# Substitutions in a minibinder against an Fe-S oxidoreductase from Bacilli

Target sequence: MHVEIHEGVKDWIRSKGNQLTVQLLEVKGCCAPDIQELVVLPRKPKNVQNYREFTIDDLFVYVQTPIAMKEKLVLQLKGFGIFKTVIARVQ

Starting binder sequence: PMSEDEFIEELKKFFSERGFKADINEERGNFVFASKKRIIYIYLELEDDGTILVVLFLKKGQYNVFMSKSFEEILKDVKIVVEEYLSQ

A model of the two together, with the target as the first chain:
């Protein structure tokens, strides 16, 4: 897997502790539809054996194994003001 | 300091005032707020060191991540982000 990091993402990760987890998160409701979203969390995963580790400069990016089978991961900063977050896309 | 239960009740109040109904799954730390126009999902996780993780899903591919040791701080920031989203 090739990891493409867009402008501002490296600084965002550094401000949060130099570690990033890319994983699917499932959110279930009672009556509302379940969702499953690809999320980026500024932390090391607890069960690292389920992740592929990429080292980029001084940053550690952990990608959940099924996601790491894709060809490309794109990390892009989105949002407004101080509420920007990193969004992941796989190709 | 604000507790987890107080945080949840403040979220329910905030969304109820804006026309959302709560659809909460307590066993999974998932909170779903639905109106006729929108469904907003909130994922809550408490880390072992007392860090609070909140992920706010506004729509497909649009979310925010909040991490702090203060529920009050996270609630304030969530309200700002949601109000900005609803104004669009």
């Amino acid at each position: 897997m090739h990891v493409e990091i867009h402008e501002g993402v490296k600084d965002w990760i550094r401000s949060k502790g130099n570690q990033l987890t890319v994983q699917l998160l499932e959110v279930k409701g009672c009556c509302a539809p379940d969702i499953q979203e690809l999320v980026v969390l500024p932390r090391k995963p607890k069960n690292v054996q389920n992740y592929r580790e990429f080292t980029i400069d001084d940053l550690f990016v952990y990608v959940q194994t099924p996601i790491a089978m894709k060809e490309k991961l794109v990390l892009q900063l989105k949002g407004f003001g101080i509420f920007k977050t990193v969004i992941a896309r796989v190709q | 300091p604000m507790s987890e239960d107080e945080f949840i009740e403040e979220l329910k109040k905030f969304f109820s005032e804006r026309g959302f109904k709560a659809d909460i799954n307590e066993e999974r730390g998932n909170f779903v707020f639905a109106s006729k126009k929108r469904i907003i999902y909130i994922y809550l996780e408490l880390e072992d060191d007392g860090t609070i993780l909140v992920v706010l899903f506004l729509k497909k591919g649009q979310y925010n991540v909040f991490m702090s040791k203060s529920f009050e701080e996270i609630l304030k920031d969530v309200k700002i982000v949601v109000e900005e989203y609803l104004s669009q």

Every structure and binding outcome described here was predicted by computation, not measured.

## Mutant 1

D23S/N64I/V65Y was predicted to be neutral, so the starting design remained the current lead. On the binder's first strand, serine gave up the aspartate's hydrogen bonds to the backbone of target C30, C31 and A32. On the fifth strand, I64 traded a hydrogen bond for contact with target F80, while Y65 reached target W12, P42 and T85. These new contacts may have offset the losses.

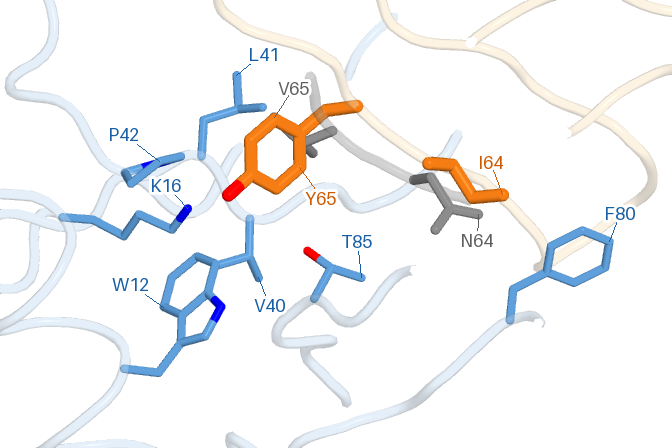
V65Y and N64I near target W12, L41, P42 and F80, with old side chains gray, new ones orange and target residues blue. Only one of the repeated predictions is pictured each time, with dashes for its possible hydrogen bonds; the discussion ignores those that don't recur across predictions.

## Mutant 2

D23W/Y41L/D77V/E84V underperformed in silico. Tryptophan lay against target C30 and C31 without the aspartate's hydrogen bonds, and leucine lacked the tyrosine's bond to the backbone of target P33. In the binder's second helix, V77 lost target F83 while V84 gained it. Shedding polar anchors on both strands may have outweighed the added nonpolar contact.

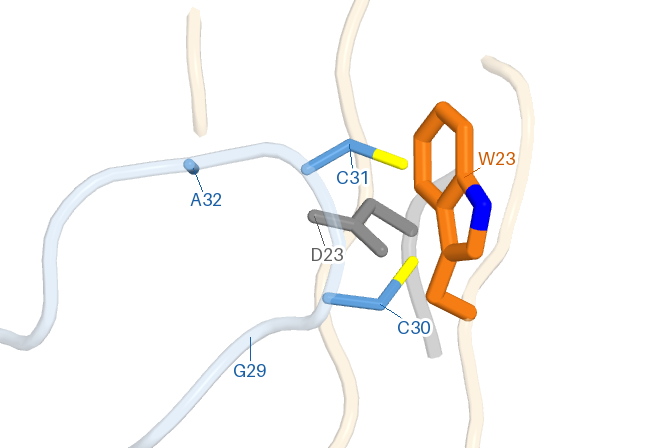
D23W beside target G29, C30, C31 and A32.

## Mutant 3

Y41A/D77E/I80A made no appreciable predicted difference and was set aside. Alanine on the third strand only grazed target V27 and I35 and lost the bond to P33. Binder E77 left target F83, although A80 still reached it. The large Y41 side chain was apparently dispensable in this combination.

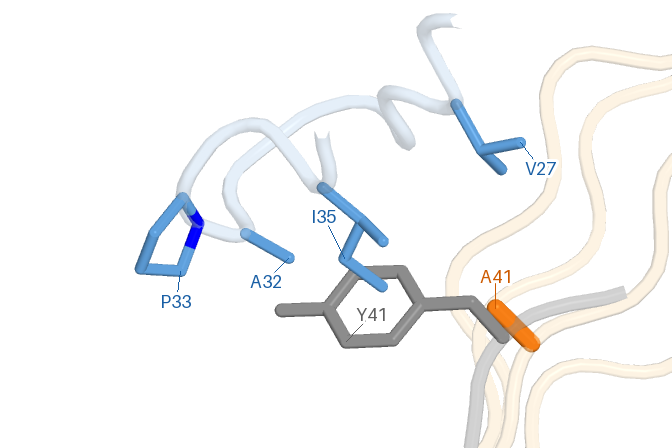
Y41A near target V27, P33 and I35.

## Mutant 4

V32I/F57L/E84A gave a predicted gain and became the current lead. On the second strand, the longer isoleucine settled against target V27, K28 and A32, plausibly filling space that valine had left. Binder A84 met target F83, replacing a charged side chain near an aromatic patch. Surprisingly, L57 kept only target E37, where phenylalanine had also covered L25, V27, I35 and V39. No substitution could be credited alone.

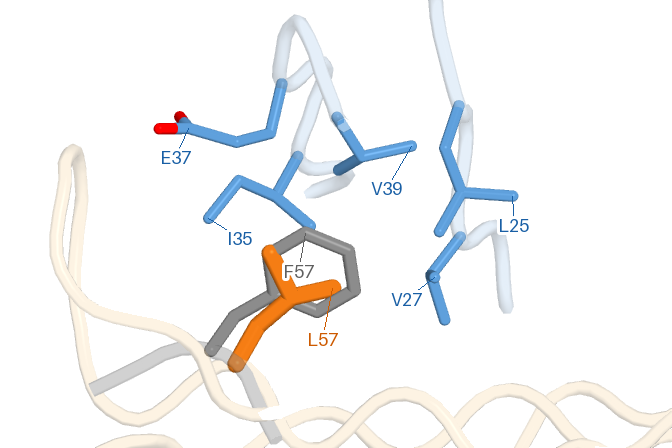
F57L facing target L25, V27, I35, E37 and V39.

## Mutant 5

Y41L/L46Q/K60R produced a large predicted loss. Binder L41 retained only target V27, loop residue R60 lost the lysine's hydrogen bond to the backbone of target Q36, and Q46 added little. Binder D23 and N30 also lost bonds to target A32 and K28. Since Y41A had been tolerated, this wider loosening seemed a likelier cause than removal of the tyrosine alone.

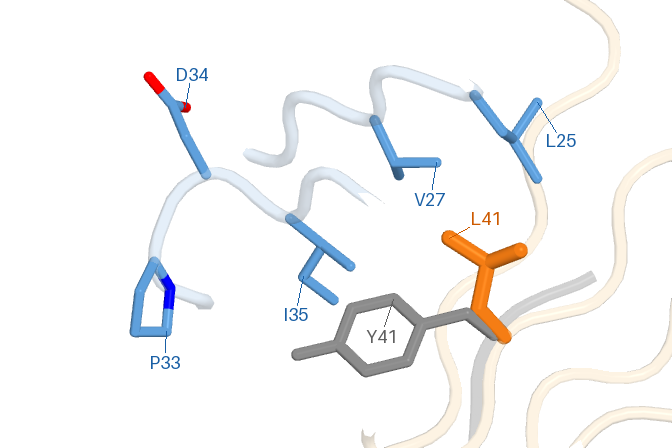
Y41L near target V27, P33, D34 and I35.

## Mutant 6

I42K/K60W/G61Q/A84T was predicted to be strongly deleterious. Binder W60 could not keep the bond to target Q36 and T84 left target F83, although Q61 preserved the backbone bond to target E37. Binder K42 made no stable contact, and its charge may have disturbed the binder's own strand packing. Binder D23 and N30 again lost bonds to target A32 and K28.

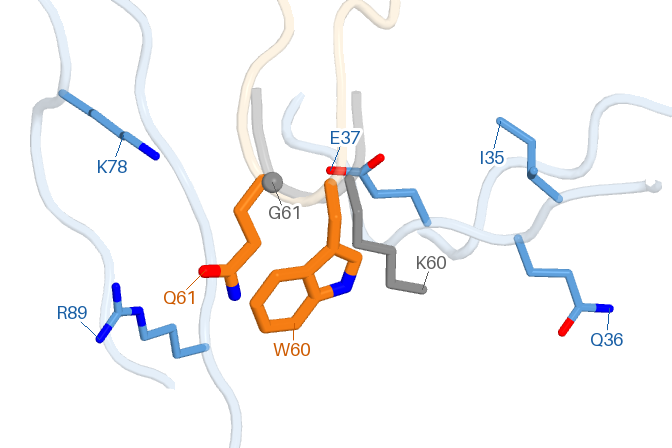
G61Q and K60W near target I35, Q36 and E37.

## Mutant 7

L46Y/G61D/Y63A/A84L fell far behind the current lead in silico. Binder Y63 had lain across target E37, V39 and I87 and hydrogen-bonded to the backbone of V40 and V86; alanine kept almost none of this. Binder D61 put a negative charge beside target E37, L84 lost target F83, and Y46 only brushed target K46. Lost aromatic packing and charge repulsion probably both contributed.

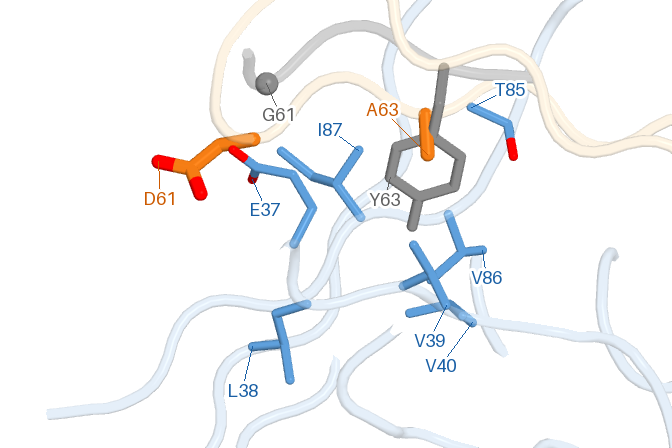
Y63A and G61D near target E37, V39, V40, V86 and I87.

## Mutant 8

With K59Q/K60F/G61R, the predicted outcome was neutral and the current lead stood. Binder Q59 and F60 only skimmed target E37, and the bond to target Q36 disappeared, suggesting it was not essential. Binder R61 kept its backbone bond to target E37 and reached K78, I87 and R89, but the like charge of R89 may have cancelled any benefit.

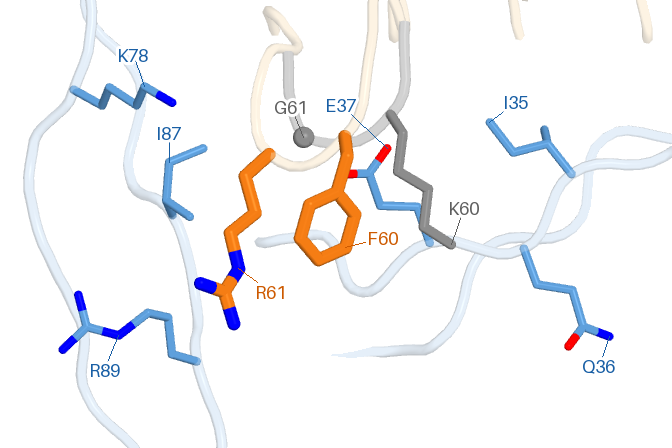
G61R and K60F near target E37, K78, I87 and R89.

## Mutant 9

A predicted loss followed I32K/I42L/L58H. Binder K32 touched target G29 and A32 but left V27 and K28, while H58, on the fourth strand, lost the leucine's contact with target F83. Binder L42 stayed marginal to the interface. Polar side chains probably suited these hydrophobic contacts poorly.

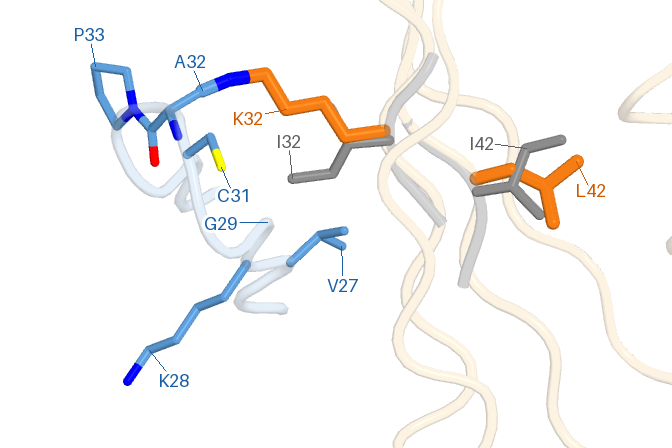
I32K and I42L near target V27, K28, G29 and A32.

## Mutant 10

L46I/I80V/A84G was neutral in silico and was not carried forward. Binder G84 lost target F83, but V80, one helical turn away, picked it up, perhaps in compensation. Binder I46 made only glancing contact with target K46.

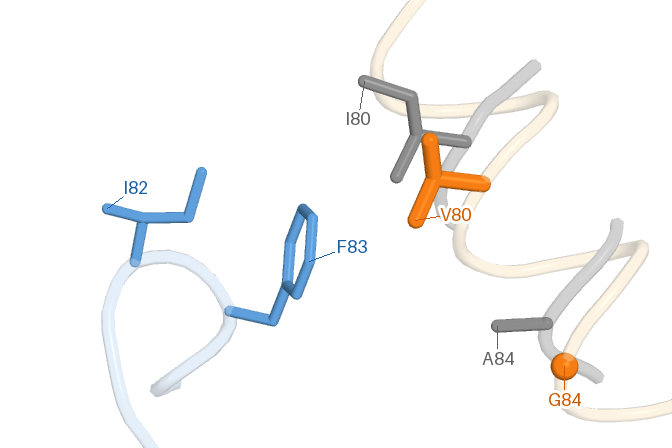
I80V and A84G beside target I82 and F83.

## Mutant 11

D23S/F31L/I32Q/L58M underperformed by a wide margin in silico. Binder S23 lost the hydrogen bonds to target C30, C31 and A32, Q32 retained only target A32, and M58 left target F83. Binder L31 gave up a faint contact with target V27. Because D23S had appeared in a neutral mutant, the accompanying hydrophobic losses probably mattered.

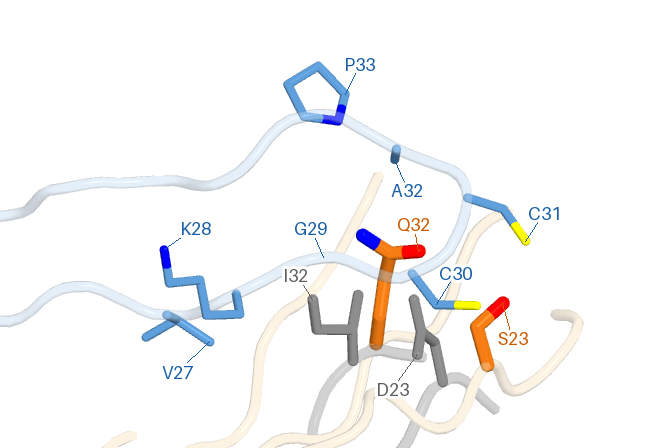
I32Q and D23S along target V27 to P33.

## Mutant 12

N30H/Y63H/N64F/M67I brought neither a predicted gain nor a loss, leaving the current lead in place. Binder H30 added a hydrogen bond to the backbone of target E26. Binder H63 lost the tyrosine's backbone bonds but bonded to target E37 and still covered V39. Binder F64 exchanged a hydrogen bond for aromatic contact with target F80 and F83, while I67 kept target P42 but not R43. These trades appeared to balance.

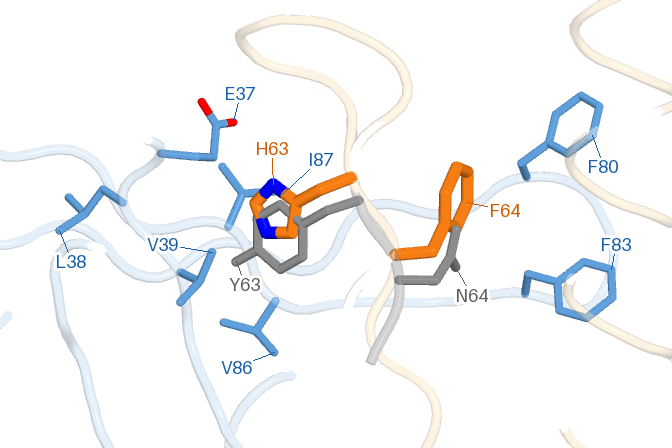
Y63H and N64F near target E37, V39, F80 and F83.

## Mutant 13

D23E/I32P/L58P was predicted to be deleterious. Glutamate kept the aspartate's charge but not its hydrogen bonds, perhaps because it was too long. Binder P32 held only target A32, and P58 lost target F83. Proline lacks a backbone NH, so both strands may also have been destabilized.

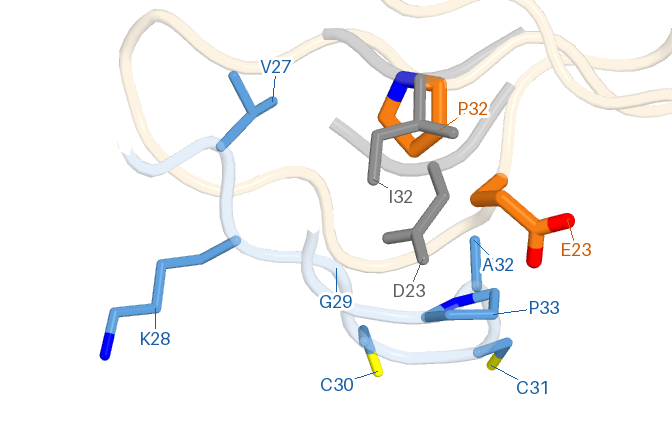
D23E and I32P along target V27 to P33.

## Mutant 14

N30H/F31L/I80A/S87A outperformed the current lead in silico and replaced it. Histidine kept the asparagine's bond to the backbone of target K28 and added one to E26. Binder L31 and A87 made no stable target contact, and A80, like isoleucine, only brushed target I82. The new bond may have helped, but N30H had also appeared in a neutral mutant, so the contacts did not fully explain the gain.

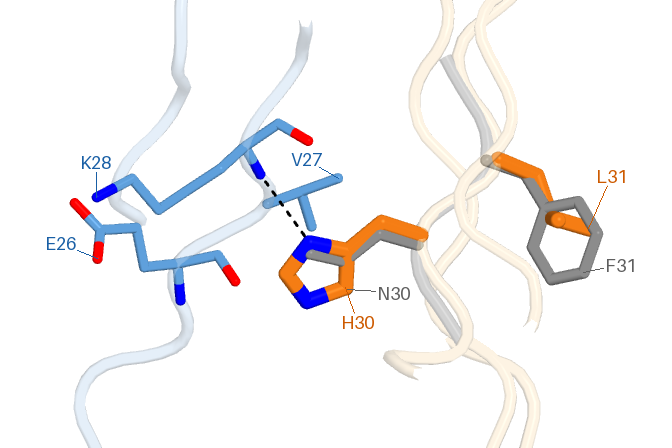
N30H and F31L beside target E26, V27 and K28.

## Mutant 15

I42A/L58V/Y63F/Q88K led to a predicted loss. Binder F63 preserved the ring contacts with target E37, V39 and I87 but, lacking a hydroxyl, lost the backbone bonds to V40 and V86. Binder V58, K88 and the unchanged Y85 all lost target F83, while A42 remained marginal. Since Y63H had been tolerated without those bonds, the uncovering of target F83 probably contributed.

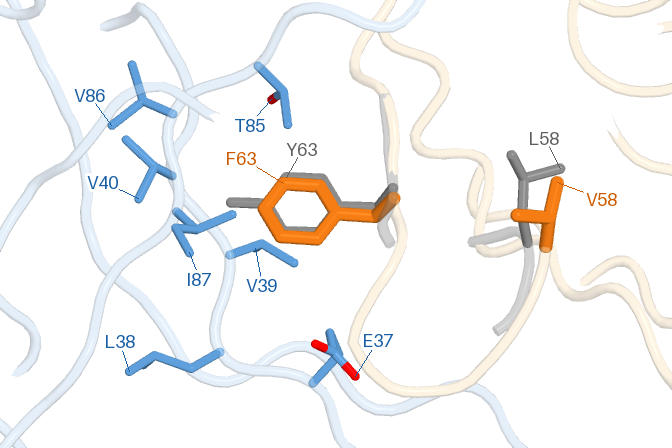
Y63F and L58V near target E37, V39, V40, V86 and I87.

## Mutant 16

For D23N/H30R/Y43R, the predicted loss was large. Binder N23 lost the aspartate's hydrogen bonds, and R30 kept the bond to target K28 but not E26. Binder R43 still touched target L25, but brought a charge to a hydrophobic spot, and binder V55 lost that same leucine. Together these changes probably weakened both the polar and the nonpolar attachments.

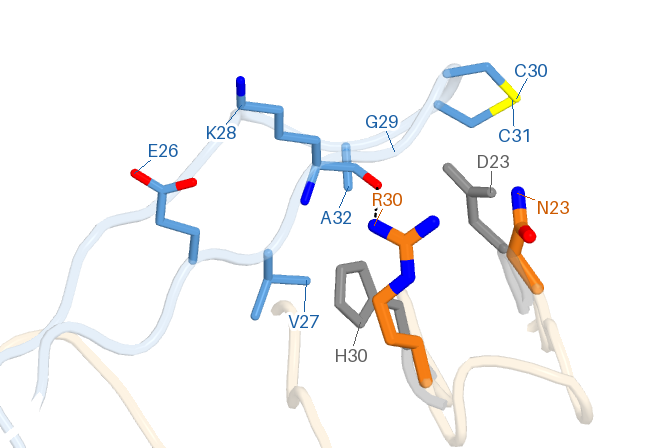
D23N and H30R along target E26 to A32.

## What the predictions favor

Mutant 14 was the best overall and far outperformed the starting design in silico, with a confidently predicted interface. It combined V32I/F57L/E84A with N30H/F31L/I80A/S87A.

Final binder sequence: PMSEDEFIEELKKFFSERGFKADINEERGHLIFASKKRIIYIYLELEDDGTILVVLLLKKGQYNVFMSKSFEEILKDVKAVVEAYLAQ

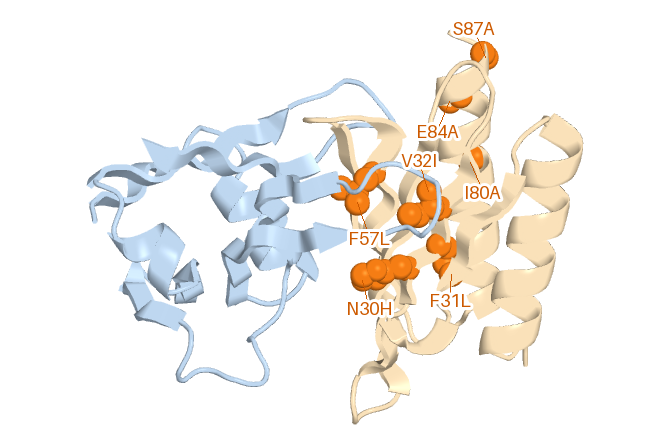
The final complex, with the target pale blue, the binder pale orange and side chains that differ from the start as orange spheres.

The predictions favored side chains able to hydrogen-bond to the target's backbone: binder D23 at target C30 to A32, H30 at target E26 and K28, and Y63 at target V40 and V86. Binder Y41 and N64 made similar bonds. Each of these positions tolerated some change, so no single bond was shown to be essential.

Hydrophobic side chains were favored between those anchors: binder I32 against target V27 and A32, and binder L58 against target F83, supported by V81, A84 and Y85. Every mutant replacing I32 or L58 underperformed, though always alongside other substitutions. Binder Y43, V55, L53 and V65 covered target L25 and L41, while binder E45, E47 and D48 formed salt bridges with target R43 and K46.

The predictions argued against polar residues or proline at binder positions 32 and 58, loss of the ring at 63, an acid at 61 beside target E37, and giving up several backbone hydrogen bonds without compensating contacts.